The target was a Myb-like domain-containing protein from Clostridium. Its site was a stretch of helices and adjoining loops, where aromatic and other nonpolar side chains lay among charged ones. All structures and binding changes described here were predicted by computation, and none was observed in an experiment.

Target sequence: MAHEIKYNKRGRMEYNPDFHARQDQPWTKEDDDYLMYFYKYDGLKMLSYALEKTEAAICARYHKLKARGYKSKWLK

Starting minibinder, 87 residues: SRARELVARLFEPDITPAEQRRVLEELAREAEKLTREIEREHREAEASGSPTAMELVQAKKAFLTMLYRIPNMSGVNLEFAEVLKNQ

Here is the predicted structure of the unmutated complex.
């Protein structure tokens, strides 16, 4: 029952309900804290899997929060 | 999933220290179950040669990594560290 994985021109996985179950859910504070704390260690693919949002959504959210000066304290 | 529900409970502002400990203990048990699931599924994906199956394993590993980054979860499972290292 797995959906076929498709990649765009950049090599990022296109939306797939088997991987991106939370794509349409709001970003929680926990999601934002995790993203901003671990971005430099994990990269888009790993964060996409952990948060169940597309790499495009991860990238967009990261840059938006970075521009705002977001200060992450993962679980603090 | 059960693990995600437990993570959500940890972030609730009304959680007491006693409840936090209980949630972390249950989360540790769920992380242990996920570790064994990942090991089994990795072997099955290698045997089948399915790229989709292998990618699903990587997604589960990423989620498990997030679980072990929760404070007081570190050091909970040496098997987990070996699974991630060997894949």
């Amino acid at each position: 029952m797995a959906h076929e994985i498709k990649y765009n021109k950049r090599g990022r996985m296109e939306y797939n309900p088997d991987f991106h179950a939370r794509q349409d859910q709001p970003w929680t504070k926990e999601d934002d804290d995790y993203l901003m704390y671990f971005y430099k260690y994990d990269g888009l693919k790993m964060l996409s899997y952990a948060l169940e949002k597309t790499e495009a959504a991860i990238c967009a959210r990261y840059h938006k929060l970075k521009a705002r000066g977001y200060k992450s304290k993962w679980l603090k | 999933s059960r693990a995600r529900e437990l993570v959500a409970r940890l972030f609730e502002p009304d959680i007491t220290p006693a409840e936090q400990r209980r949630v972390l203990e249950e989360l540790a048990r769920e992380a242990e179950k996920l570790t064994r699931e990942i090991e089994r599924e990795h072997r099955e994906a290698e045997a089948s040669g399915s790229p989709t199956a292998m990618e699903l394993v990587q997604a589960k590993k990423a989620f498990l990594t997030m679980l072990y980054r929760i404070p007081n979860m570190s050091g909970v499972n040496l098997e987990f560290a070996e699974v991630l290292k060997n894949q």

The binder met the site mainly through its third helix, with further contacts from its first. Each mutant was made from, and compared with, the best design so far, called the template.

Predicted binding after L56V was about on par with that of the template, which was kept. Leucine and valine both rested against the target's F19, suggesting that a shorter nonpolar side chain could serve at this third-helix position.

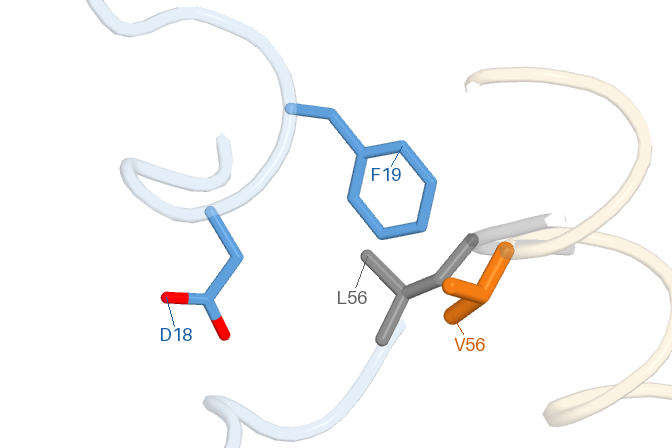
L56V beside target D18 and F19, with the old side chain in gray, the new one in orange and target residues in blue. Here and below, any dashes link polar atoms that lie close in one sampled model; some don't hold up in repeat predictions, and the text doesn't count them.

A62L with R69I was expected to weaken binding greatly. In the template's third helix, A62 nestled against target M46, Y49 and A50. Binder R69 lay against target Y34 and F38, hydrogen-bonded to Y34, made a backbone hydrogen bond with W74 and formed a salt bridge with D42. The mutant could not be placed reliably on the target. Crowding by leucine and loss of the arginine's charge were both plausible causes.

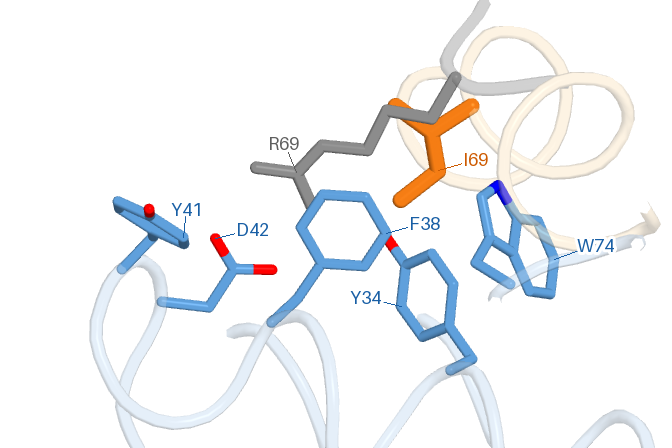
R69I laid onto the template's pose, near target Y34, F38, Y41, D42 and W74.

In the model, E55K with I70V rendered the binder far less sticky. E55, also in the third helix, had touched target I5 and F19, hydrogen-bonded to Y49 and paired with the positive K45, whereas binder I70 only grazed target W74. No dependable pose emerged. Lysine would be expected to repel K45, although the two mutations were not tested separately.

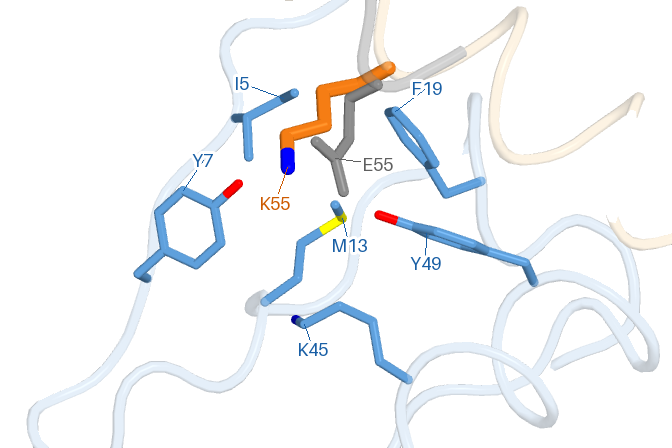
E55K among target I5, Y7, M13, F19, K45 and Y49.

The E55H and Q58F mutant was expected to bind more weakly than the template. It adopted a different pose, in which H55 met target Y34 and F38 and hydrogen-bonded to D42. Binder Q58 had only brushed target Y49, while F58 lay against E30, Y34, A50 and L51. These new contacts apparently did not make up for the original arrangement around the glutamate.

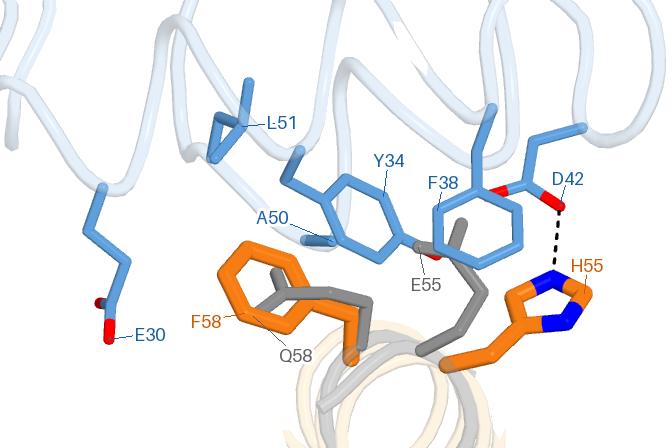
E55H and Q58F near target E30, Y34, F38, D42, A50 and L51, with the template laid onto the new pose.

The binder was next altered by T65D and R69Y, and its predicted grip loosened sharply. The pose shifted, and neither new residue kept a lasting contact. Binder T65 had leaned on target M46, a nonpolar partner ill suited to aspartate, and tyrosine could not reproduce R69's salt bridge with target D42. Either mutation could have contributed.

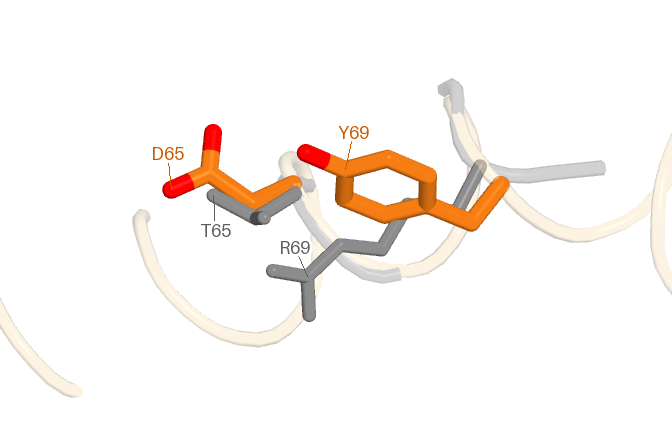
T65D and R69Y, with the template laid onto the new pose and no target residue near enough to draw.

Computed binding after E55D was worse than that of the template. Aspartate hydrogen-bonded to target Y7 but gave up the glutamate's contacts with I5, F19, K45 and Y49. It carries the same charge on a side chain one carbon shorter, so reach appeared to matter here.

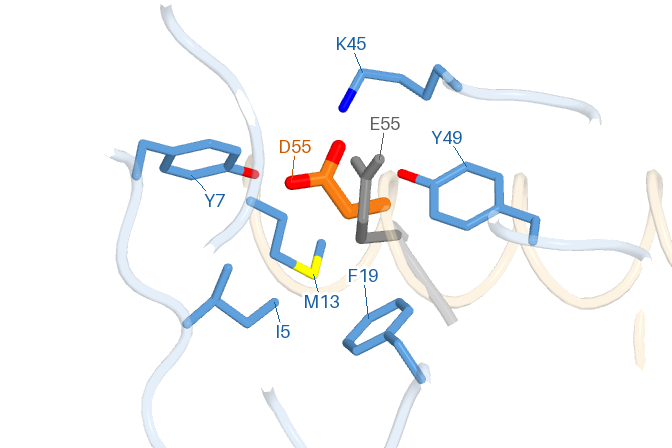
E55D with target I5, Y7, M13, F19, K45 and Y49.

A59I was predicted to weaken binding severely. The alanine's methyl group, on the third helix, had fitted against the rings of target F19 and Y49. The mutant had no trustworthy pose, perhaps because a bulky, branched side chain kept the helix from approaching as closely.

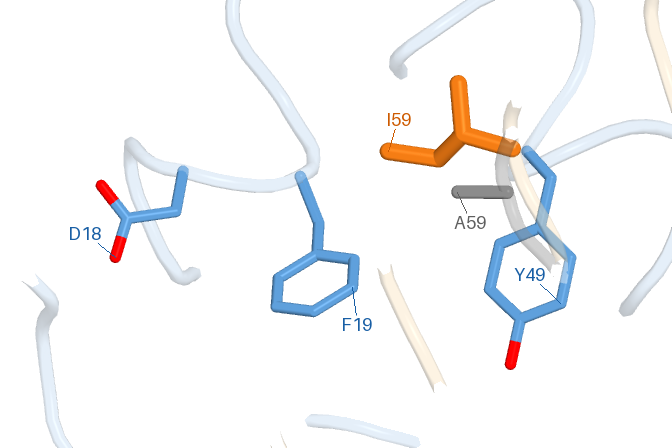
A59I beside target D18, F19 and Y49.

Together, the binder mutations R22A and V76A made it stickier in the model, and this mutant became the template. Position 22 lay in the second helix and position 76 in a loop. Neither engaged the target steadily before or after, so the contacts did not explain the gain.

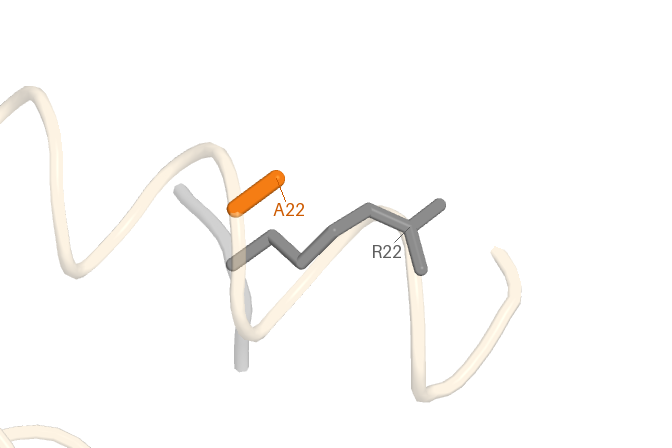
The binder's R22A, with no target residue close enough to show.

The Q58D and N72V mutant was expected to bind about as tightly as the template, and was not carried forward. Within the third helix, position 58 still only skimmed target Y49, while valine lost the asparagine's contact with target W74. Contacts gained elsewhere may have compensated: binder F11 reached target K73 and W74, and binder I70 reached target Y34.

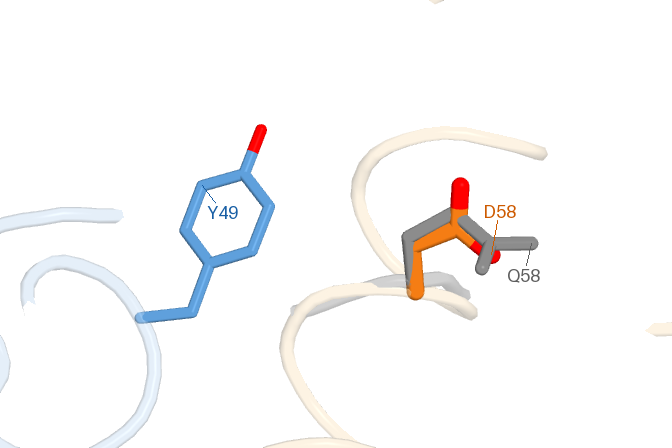
Q58D next to target Y49.

When the binder was altered by R69K, its modelled grip became much looser. Arginine had engaged target Y34, F38 and D42, whereas the lysine mutant found no convincing placement. Lysine preserves the positive charge, which suggested that arginine's longer reach and flat, hydrogen-bonding guanidinium group were important too.

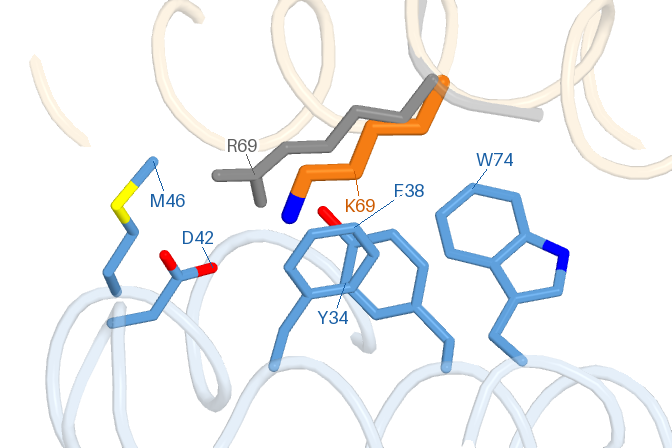
R69K laid onto the template's pose, with target Y34, F38, D42, M46 and W74.

Predicted binding after T65I roughly matched that of the template, so threonine stayed. Both side chains rested on target M46, implying that the threonine's hydroxyl was dispensable and that extra nonpolar bulk added little.

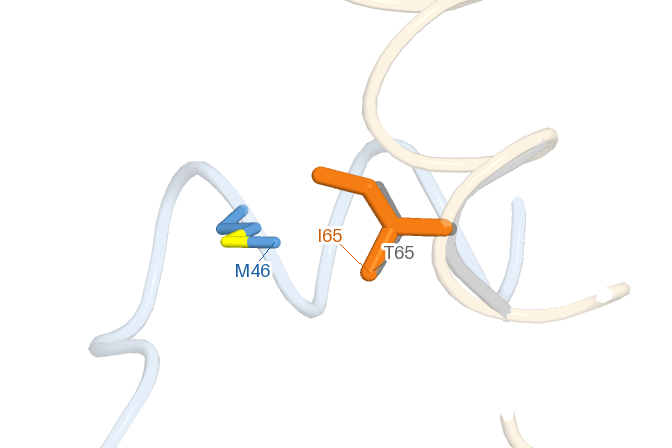
T65I beside target M46.

A59W with R69L was expected to reduce binding greatly. The mutant could not be positioned with any certainty. Tryptophan probably crowded target F19 and Y49, where alanine had fitted, and leucine lacked the groups with which arginine had bonded to target Y34 and D42. Their shares in the loss could not be separated.

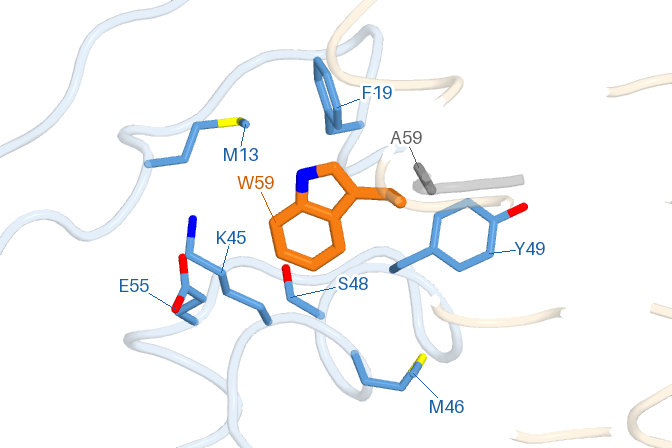
A59W amid target residues including M13, F19, K45, M46 and Y49.

R69H left the binder far less sticky in the prediction. Histidine still lay against target Y34 and F38 and hydrogen-bonded to D42, but the salt bridge and the hydrogen bond to Y34 were gone. A shorter, mostly neutral side chain seemed a poor substitute even when it touched the same neighbors.

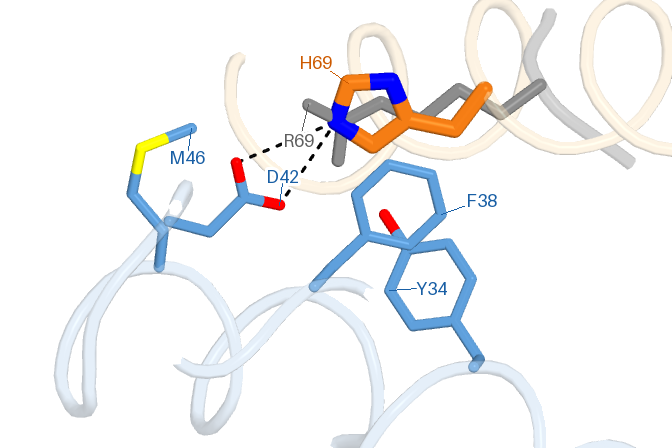
R69H with target Y34, F38, D42 and M46.

The A59L mutant was expected to bind much more weakly than the template. Leucine touched target F19 and Y49 as alanine had, but the pose shifted, bringing binder F11 against target W74 and binder M73 against target Y37 and F38. As with isoleucine and tryptophan, the likely difficulty was a lack of room.

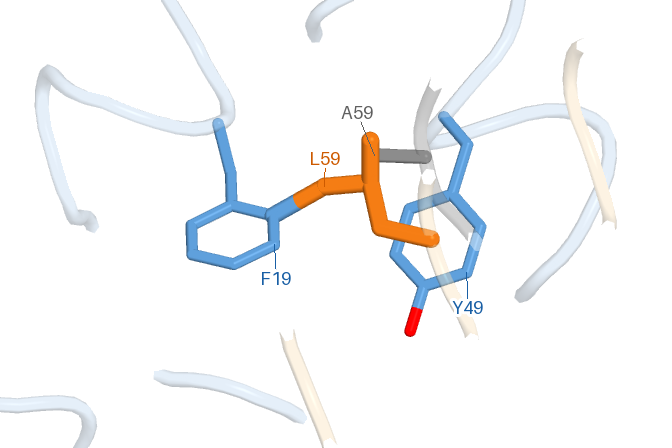
A59L beside target F19 and Y49.

The binder was then altered by A81P, which tightened its predicted grip and was carried into the template. This loop position had no stable contact with the target as either residue. In the first helix, however, R4 gained a salt bridge with target D31, and F11 gained contacts with target D33 and K73. Proline restricts the backbone and may have acted indirectly, though the connection was unclear.

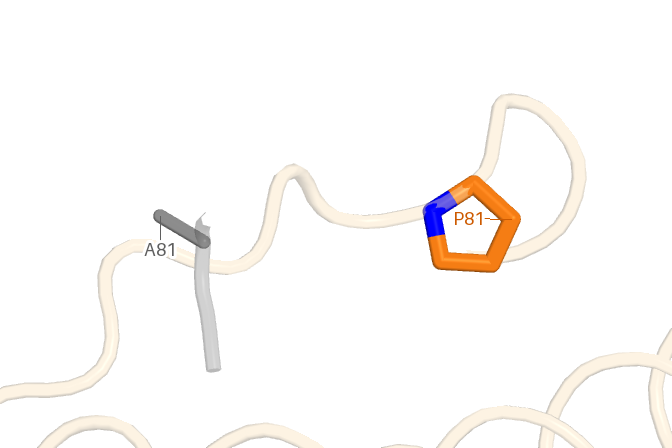
A81P, with the earlier binder laid onto the new pose and no target residue within drawing range.

Computed binding after F11W and P71A was better than that of the template, and both were kept. Tryptophan retained the phenylalanine's contacts with target E30, D33, K73 and W74, extended to K29 and hydrogen-bonded to D33. Binder position 71 made no persistent contact before or after, and R4 lost its salt bridge with target D31. The larger indole ring, with its NH donor, offered a plausible explanation, but F11W was not tested alone.

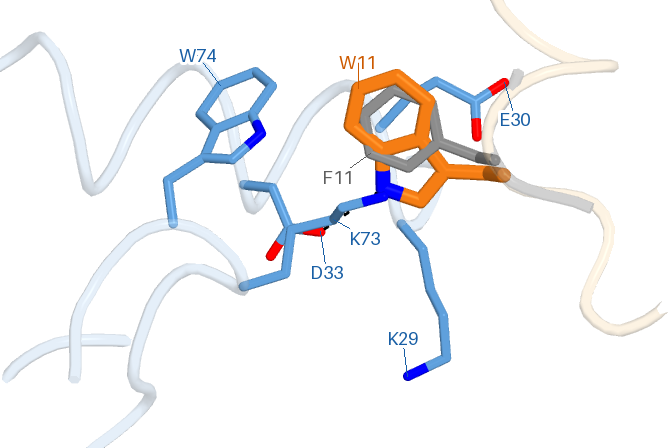
F11W among target K29, E30, D33, K73 and W74.

The best design overall combined F11W, R22A, P71A, V76A and A81P, and was predicted to bind far better than the start.

Final sequence: SRARELVARLWEPDITPAEQRAVLEELAREAEKLTREIEREHREAEASGSPTAMELVQAKKAFLTMLYRIANMSGANLEFPEVLKNQ

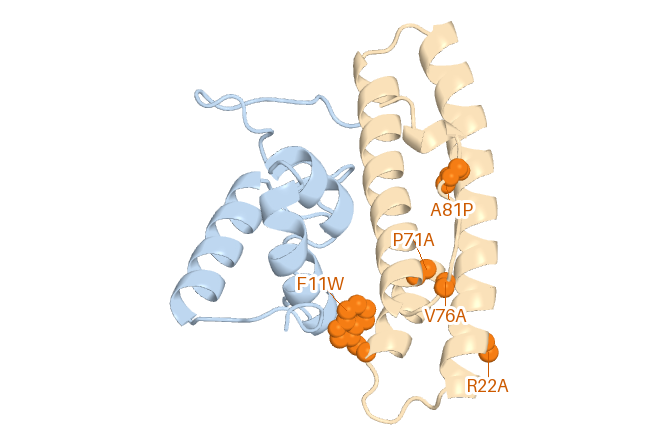
The final complex, with the target in pale blue, the binder in pale orange and side chains that differ from the start as orange spheres.

For this target, the predictions favored a closely seated third helix anchored by charged side chains: glutamate at 55, long enough to reach target K45 and Y49, and arginine at 69, lying against target Y34 and F38 while pairing with D42. Between them, they favored a small alanine at 59 and possibly at 62, which was changed only alongside position 69. Binder positions 56 and 65 accepted modest nonpolar replacements against target F19 and M46, respectively.

In the first helix, the favored design placed tryptophan at 11 beside target D33 and W74, and retained R4, never varied, paired with target E52. It also carried alanines at 22, 71 and 76 and proline at 81, none in steady contact with the target. The predictions argued against adding bulk at 59, shortening E55 or giving up its negative charge, and replacing R69, even with lysine.